# Substitutions in a nanobody against a NarL/FixJ family regulator

The target was a DNA-binding NarL/FixJ family response regulator from Armatimonas, possibly a single domain of it: MSTQPNRITTSCPLTPALKNLLETAVLLRTTNNKILADYLCVSEETVKSGFRRIGQQIQTHSRSETLLHALLQGWVVPPFEFRS

The starting nanobody (VHH) was: EVQLVESGGGLVQPGGSLRLSCAASGRSISKYDLAWYRQAPGKGRELVAGIISTGTALYADSVKGRFTISRDNAKNTLYLQMNSLRPEDTAVYYCAAERWYDDDDDDTVDGEFYYWGQGTLVTVSS

Backbone model:
């Protein structure tokens, strides 16, 4: 169980692979195709297709919008180890 | 670099309202996604509301209908209007400015991608 009190949590409509793509983007703080593809051991085209499919499914226009949506829905967990 | 300073926190009774401000300096926030996070005592930090650079606002279910996020790019300031406050809203509230490295067109923005403020305490108690 990863649900926290006071956290937005909705049922995630994404396949495990697509959810993992978003989790990786948050972990690495990037949507760069090559960086994500290297980390995930997939092709850059797989990364591009993954983001396209997510955007079509949740009706977002950019990767940053997609990530914000996923973070607010509680599908992925934002990194909290930051210093100003 | 971007520096963020929150203000507007304080003690308020249940059912009350507060308006938080987050003044940014160093760089225009117009291209940043902005967000408010909060951390209650003994809990993890959670996302409360976000507003993307193009203006779409999204909210955690626990605050929908009670909180309103807004941005004023001309004043370089992010706001959170909090109405109908409850004791469970008690937390330190942090503003954040995020710029994801976008690779859809192989274009990238140099610089820092995550900035946080120092936090402002909101206590909802009778």
């Amino acid at each position: 169980m990863s649900t926290q009190p006071n956290r937005i949590t909705t049922s995630c409509p994404l396949t495990p692979a697509l959810k993992n793509l978003l989790e990786t983007a948050v972990l690495l703080r990037t949507t760069n195709n090559k960086i994500l593809a290297d980390y995930l051991c997939v092709s850059e085209e797989t990364v591009k297709s993954g983001f396209r499919r997510i955007g079509q499914q949740i009706q977002t226009h950019s990767r940053s919008e997609t990530l914000l949506h996923a973070l607010l829905q509680g599908w992925v967990v934002p990194p909290f180890e930051f210093r100003s | 670099e971007v520096q963020l300073v929150e203000s507007g926190g304080g003690l308020v009774q249940p059912g009350g309202s507060l308006r938080l401000s987050c003044a940014a300096s160093g760089r225009s926030i117009s291209k940043y996604d902005l967000a408010w996070y909060r951390q209650a005592p003994g809990k993890g930090r959670e996302l409360v509301a976000g507003i993307i650079s193009t203006g779409t606002a999204l909210y955690a279910d626990s605050v929908k209908g009670r909180f309103t996020i807004s941005r004023d790019n001309a004043k370089n300031t992010l706001y959170l209007q909090m109405n109908s406050l409850r004791p469970e809203d008690t937390a330190v509230y942090y503003c954040a400015a995020e710029r994801w490295y976008d690779d859809d067109d192989d274009d990238t923005v140099d610089g820092e991608f995550y900035y946080w403020g120092q936090g402002t305490l909101v206590t909802v108690s009778s």

The target site combined a hydrophobic helical surface (Val26, Leu67, Leu68, Leu71, Leu72) with polar neighbours (Ser64, Glu65, His69). It also took in a polar stretch from Arg29 to Asn33 and a loop carrying Pro79, Phe80 and Phe82. Numbering is sequential along each chain, with no antibody scheme.

All structures and binding outcomes here were computed, not measured. Each candidate was built on the working design, meaning the best so far. Initially that was the starting nanobody, which could not be placed reliably on the target.

## 1. Y114R

The Y114R variant was compared with the working design, and its predicted binding was about equivalent. Neither tyrosine nor a positively charged arginine at this CDR3 position gave a dependable pose, so Tyr114 stayed.

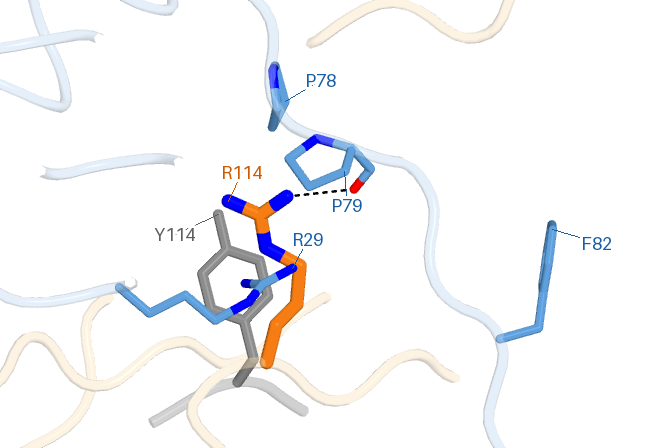
Y114R, with the old side chain gray, the new one orange, and target Arg29, Pro78, Pro79 and Phe82 blue. The close-ups each come from a single predicted structure, whose polar contacts are dashed; some don't hold up in repeat predictions, and the text doesn't count them.

## 2. I52T

Predicted binding after I52T remained comparable. The smaller, more polar threonine in CDR2 rested against target Ser64, but that contact brought no clear advantage, and the working design was unchanged.

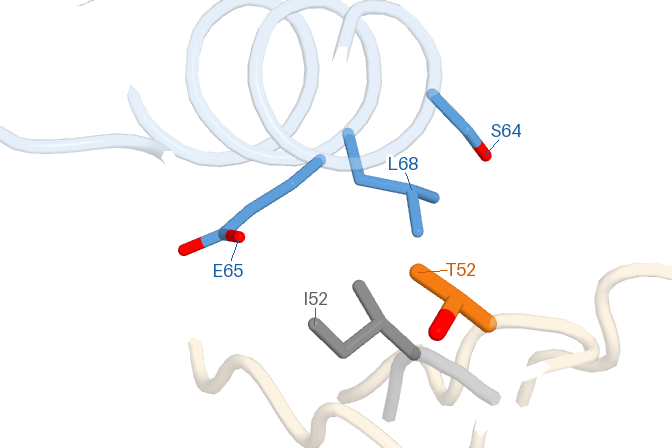
I52T with target Ser64, Glu65 and Leu68.

## 3. I52Y and Y101H

Per the model, I52Y with Y101H probably lowered affinity. The pair added a bulky ring to CDR2 and shrank one in CDR3. No reliable pose was available to explain the loss, and both were dropped.

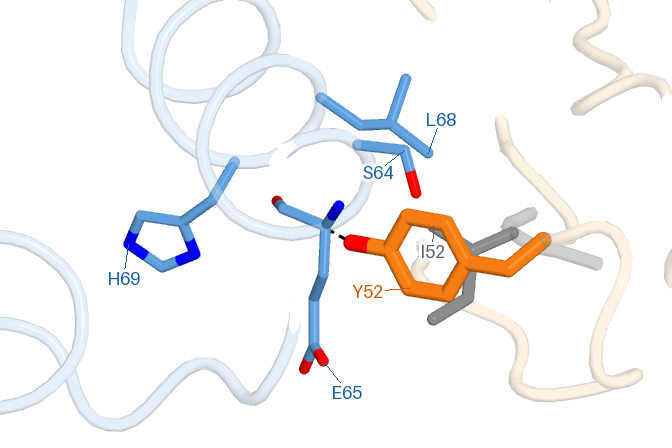
I52Y beside target Ser64, Glu65, Leu68 and His69.

## 4. I52Y and Y114L

The candidate carrying I52Y and Y114L was judged worse in modelled binding and discarded. Tyrosine at binder position 52 had now appeared in two losing candidates, which suggested it was too large, though it was not tested alone and the pose remained uncertain.

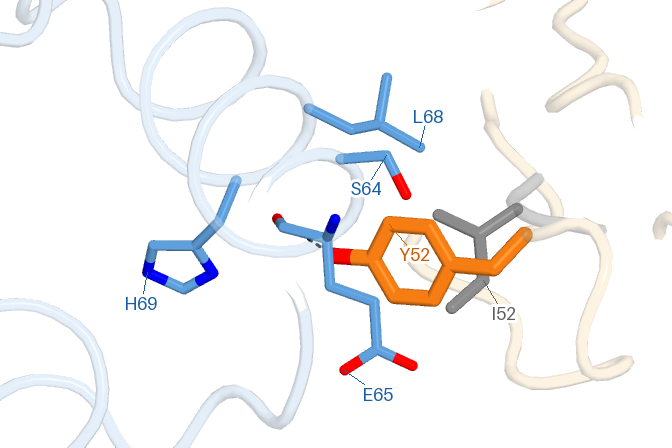
I52Y with target Ser64, Glu65, Leu68 and His69.

## 5. G50Y, Y101H and D104Q

Computed binding deteriorated after G50Y, Y101H and D104Q. These added bulk to CDR2 while changing a ring and removing a charge in CDR3. Without trustworthy contacts the cause stayed unknown, and none was kept.

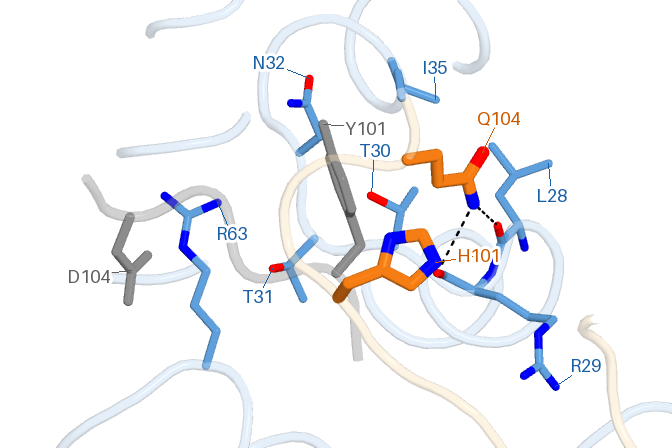
Y101H and D104Q with target Leu28 through Asn32, Ile35 and Arg63.

## 6. Y101Q

According to the model, Y101Q probably boosted affinity. The nanobody now had a defined pose, with the backbone of Gln101 in CDR3 hydrogen bonding to target Thr31. The glutamine also lay against target Asn32 and bonded to its side chain and backbone. A flexible amide plausibly suited this polar loop better than an aromatic ring. This became the working design.

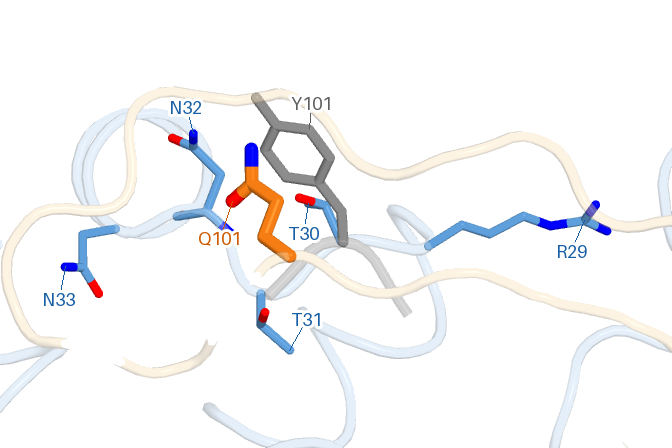
Y101Q with target Arg29 through Asn33.

## 7. Q101N, G111L and F113E

The variant with Q101N, G111L and F113E, all in CDR3, was predicted to bind worse. Its pose became uncertain, and it was rejected. Asparagine may have been too short to reproduce the glutamine's bonds to target Asn32. However, the added bulk at binder Gly111, which had grazed target Arg29 and Thr30, or the new charge at 113 could also have mattered.

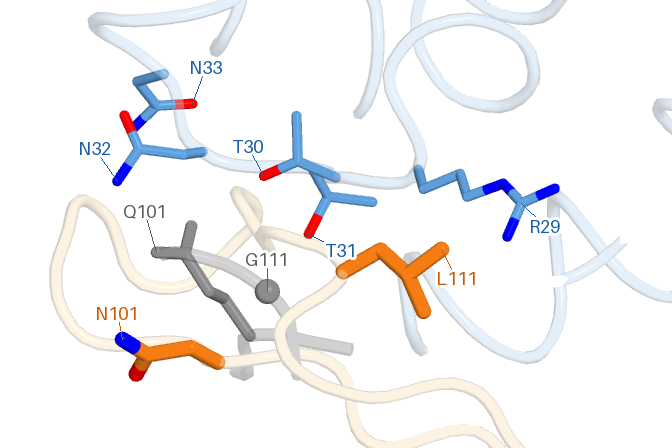
Q101N and G111L laid onto the earlier design's pose, with target Arg29 through Asn33.

## 8. Y59D

Modelled binding after Y59D stayed comparable, although the pose shifted. Tyrosine and aspartate at this CDR2 position both only brushed target Leu72, suggesting a tolerant spot at the interface edge. The substitution was not carried forward.

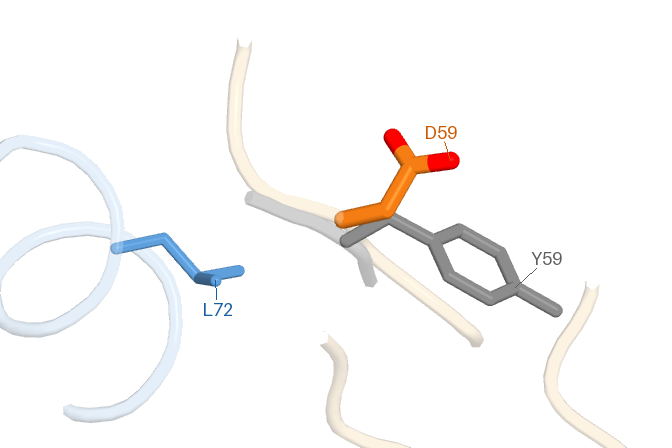
Y59D with target Leu72.

## 9. G50V and L58N

Per the model, G50V with L58N probably lowered affinity sharply. In CDR2, Leu58 had sat against target Leu68, His69 and Leu72, while Gly50 just reached Leu68. The candidate lost its defined pose and was dropped. Valine may have crowded the helix, or asparagine may have given up useful hydrophobic packing.

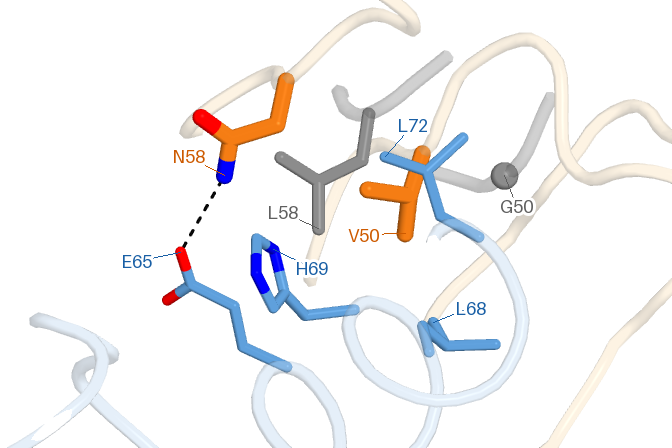
L58N and G50V with target Glu65, Leu68, His69 and Leu72.

## 10. G111H and Y114W

Set against the working design, G111H with Y114W was judged about equivalent in predicted binding. In a shifted pose, binder Trp114 kept the tyrosine's contact with target Arg29 but traded Phe82 for Pro79, and binder His111 found no lasting partner. The larger side chains apparently just rearranged contacts, and neither was kept.

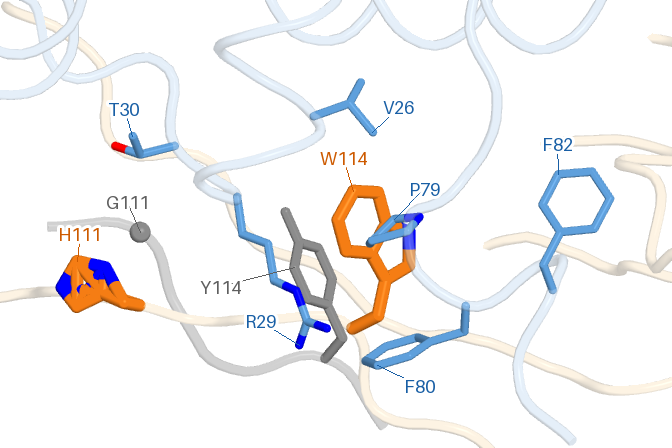
Y114W and G111H with target Val26, Arg29, Thr30, Pro79, Phe80 and Phe82.

## 11. I52T, E98I and D102T

Predicted binding improved after I52T, E98I and D102T, and all three were carried forward. Binder Thr52 touched target Glu65, where isoleucine had also reached Ser64. In CDR3, two acids without steady contacts gave way to Ile98, which grazed target Leu68, and Thr102, which grazed Thr31 and Asn32. The pose moved, and binder Trp100 gained target Leu71.

Removing unpaired charges may have made CDR3 easier to bury. I52T alone had been neutral, but in another background, so the credit could not be divided.

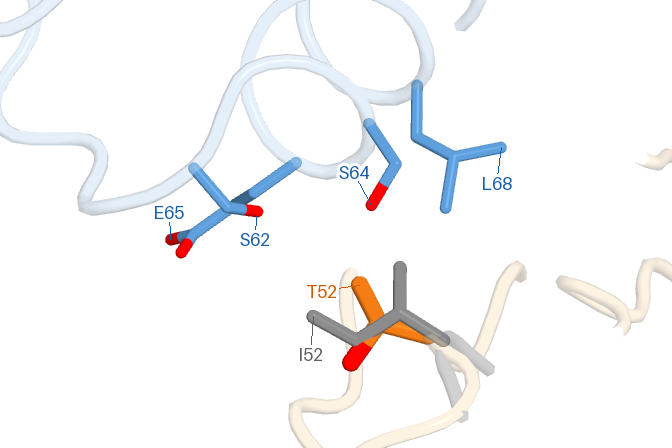
I52T with target Ser62, Ser64, Glu65 and Leu68.

## 12. Y114V

The model indicated that Y114V probably raised affinity, and it joined the working design. Binder Tyr114 had contacted target Arg29, Pro79 and Phe82 and shared a backbone hydrogen bond with Arg83. Valine instead met target Phe80, as did framework Trp116, while binder Trp100 lost Leu71. A compact hydrophobic residue may have let Phe80 settle against the nanobody, outweighing the lost contacts.

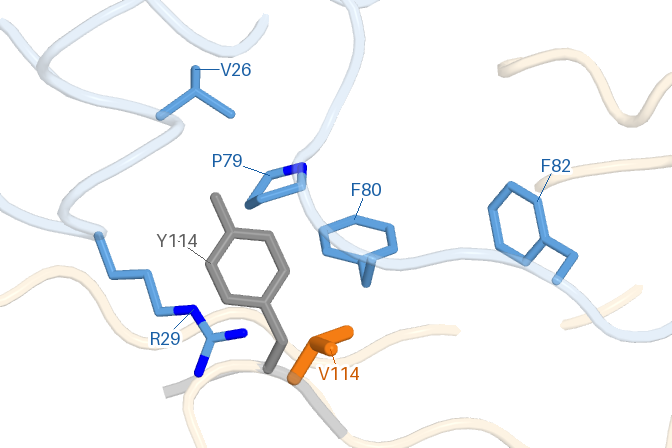
Y114V with target Val26, Arg29, Pro79, Phe80 and Phe82.

## 13. L58H and V109Y

The L58H and V109Y candidate was judged better in computed binding and became the working design. Binder His58 gave up the leucine's contacts with target Leu68 and Leu72 but stayed against Glu65 and His69, now hydrogen bonding to both. Binder Ile98 gained target Phe82 and Trp100 gained Ser64 and Leu71, while Trp116 left Phe80. Tyr109 in CDR3 made no stable contact, so the new bonds were the likelier, though unproven, cause.

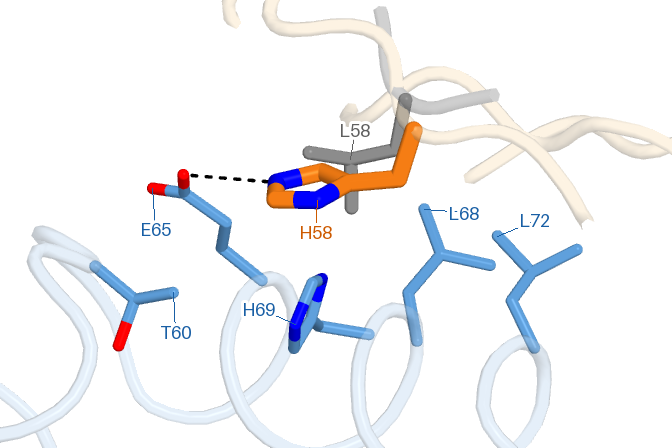
L58H with target Thr60, Glu65, Leu68, His69 and Leu72.

## 14. H58S and W100Y

Modelled binding deteriorated severely after H58S and W100Y, leaving no dependable pose. Binder Trp100 had spanned target Val26, Arg29, Ser64, Leu67 and Leu71, a surface tyrosine might cover less well. Serine at 58 was probably too short to bond with target Glu65 and His69. Either could have explained the loss, and both were rejected.

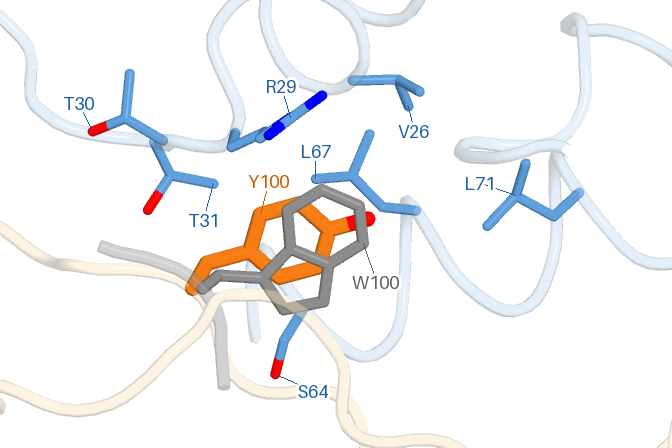
W100Y with target Val26, Arg29 through Thr31, Ser64, Leu67 and Leu71.

## 15. H58E and Y59L

Per the model, H58E with Y59L probably boosted affinity, and both were kept. Binder Glu58 let go of target Glu65, retained a hydrogen bond to His69, and lay along Leu68, His69 and Leu72. It seemed to combine leucine's packing with a polar tip, whereas binder Leu59 stayed peripheral, skimming Leu72.

Framework Tyr37 and Arg45 gained target Phe80 and Phe82 respectively, and binder Thr52 gained Ser64. Meanwhile, binder Ile98 and Trp100 lost the contacts they had gained in candidate 13. Neither substitution was tested alone.

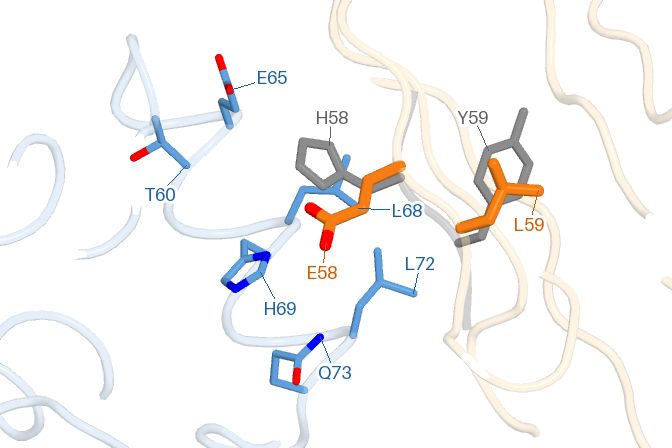
H58E and Y59L with target Thr60, Glu65, Leu68, His69, Leu72 and Gln73.

## 16. T52Q

Compared with the working design, the T52Q variant was predicted to bind far worse and was discarded. Threonine had fitted against target Ser64 and Glu65. Glutamine still touched Glu65 and formed hydrogen bonds to Ser62 and Ser64, but binder Asp33 lost its own bond to Ser64. Binder Thr56 and Tyr37 also lost target Glu65 and Phe82 respectively. Despite new contacts by binder Arg45 and Trp100, the longer side chain appeared to disrupt a better arrangement.

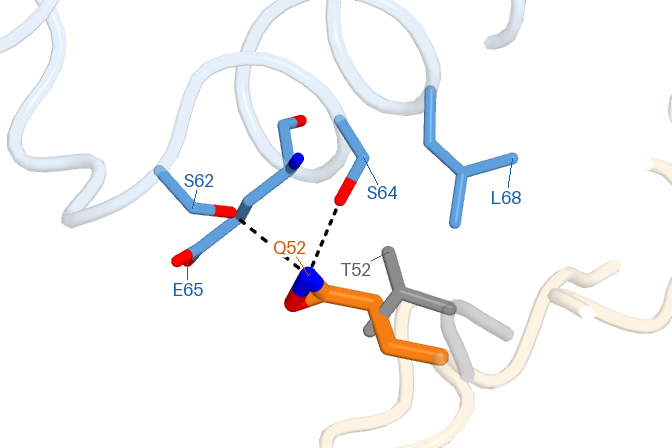
T52Q with target Ser62, Ser64, Glu65 and Leu68.

## 17. I51M, W100D and D103H

Predicted binding after I51M, W100D and D103H fell steeply, and no reliable pose remained. Aspartate at 100 put a small, charged group where tryptophan had covered target Val26, Arg29 and Leu67. Histidine replaced binder Asp103, which had hydrogen bonded to target Asn32 and Asn33. Both were likelier causes than the change at CDR2 Ile51, which hardly reached target Leu68. None was kept.

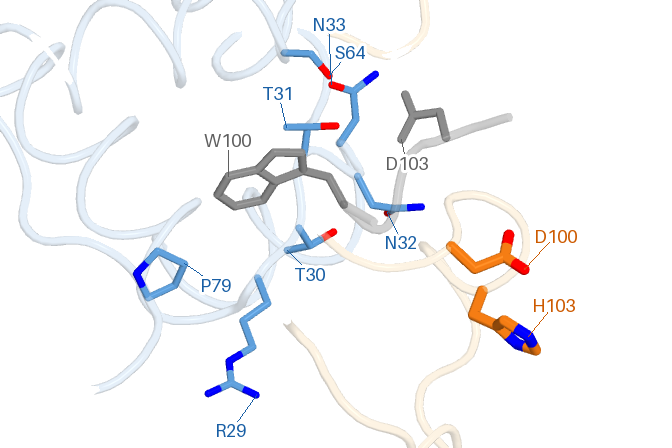
D103H and W100D laid onto the earlier design's pose, with target Arg29 through Asn33, Ser64 and Pro79.

## 18. D33V

In the model, D33V probably lowered affinity. Asp33 in CDR1 had hydrogen bonded to target Ser64, which the nonpolar valine only brushed. Binder Tyr37 lost target Phe82, Glu58 lost Leu68, and Trp100 exchanged Val26 for Thr30 and Leu71. The bond may have helped align the wider interface, and aspartate was retained.

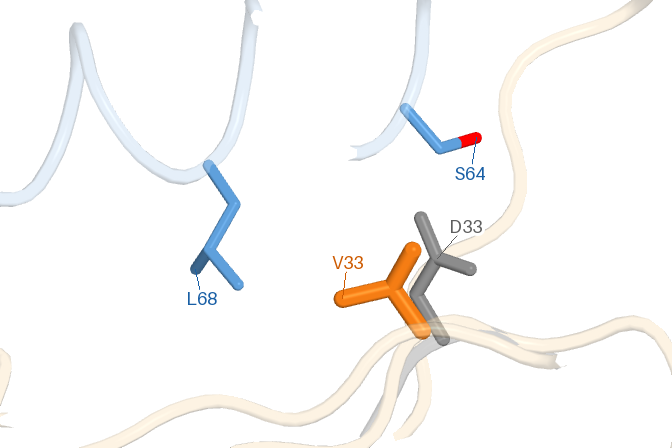
D33V with target Ser64 and Leu68.

## 19. G50N and F113V

The candidate with G50N and F113V was judged far worse in modelled binding and rejected. Phe113 in CDR3 had touched target Arg29, Pro79 and Phe80, but valine reached only Arg29. Binder Asn50 pressed on target Leu68, which glycine had scarcely met. Although binder Asp33 and Trp100 gained contacts, Glu58 lost target Leu68, Thr52 lost Ser64 and Tyr37 lost Phe80. Crowding at 50, the missing ring at 113, or both could have been responsible.

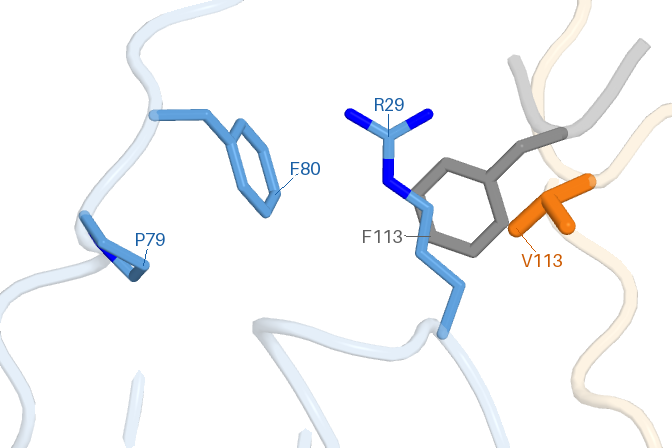
F113V with target Arg29, Pro79 and Phe80.

## The resulting design and what the predictions favored

Candidate 15 was the best overall, with a confidently modelled interface and far better predicted binding than the start. It carried I52T, L58E, Y59L, E98I, Y101Q, D102T, V109Y and Y114V.

Its sequence was: EVQLVESGGGLVQPGGSLRLSCAASGRSISKYDLAWYRQAPGKGRELVAGITSTGTAELADSVKGRFTISRDNAKNTLYLQMNSLRPEDTAVYYCAAIRWQTDDDDDTYDGEFVYWGQGTLVTVSS

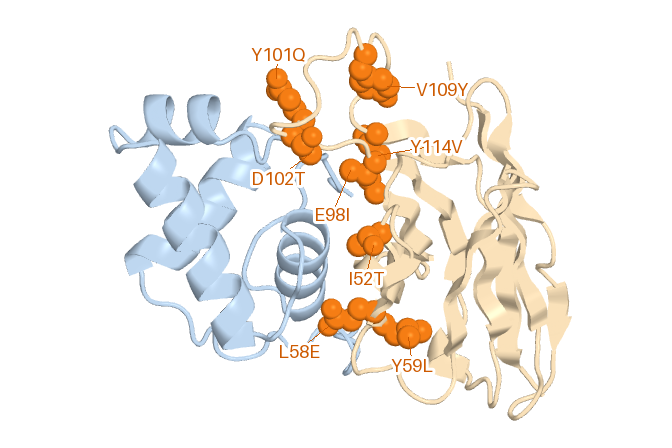
The whole final complex, with the target pale blue, the binder pale orange, and side chains that differ from the start as orange spheres.

Along the target's Arg29 to Asn33 stretch, the predictions favored hydrogen bonding partners in CDR3: Gln101, which ultimately bonded through its backbone, and Asp103. Beside them, the large ring of binder Trp100 covered target Val26, Arg29 and Leu67.

On the target helix from Ser64 to Leu72, they favored short polar binder residues near Ser64 and Glu65, namely Asp33, Thr52 and Thr56. Binder position 58 did best with a side chain able both to pack and to bond with target His69, while framework Leu47 covered target Leu71 and Leu72.

Around target Phe80 and Phe82, the favored binder surface was largely hydrophobic, with compact Val114 beside Phe113 and framework Tyr37, Arg45 and Trp116.

The predictions disfavored a long side chain at binder position 52, even one adding hydrogen bonds, and a nonpolar replacement for Asp33. Every candidate that replaced binder Gly50, Trp100, Asp103 or Phe113 also fared worse, so those residues looked best left alone, although each was changed only alongside other substitutions.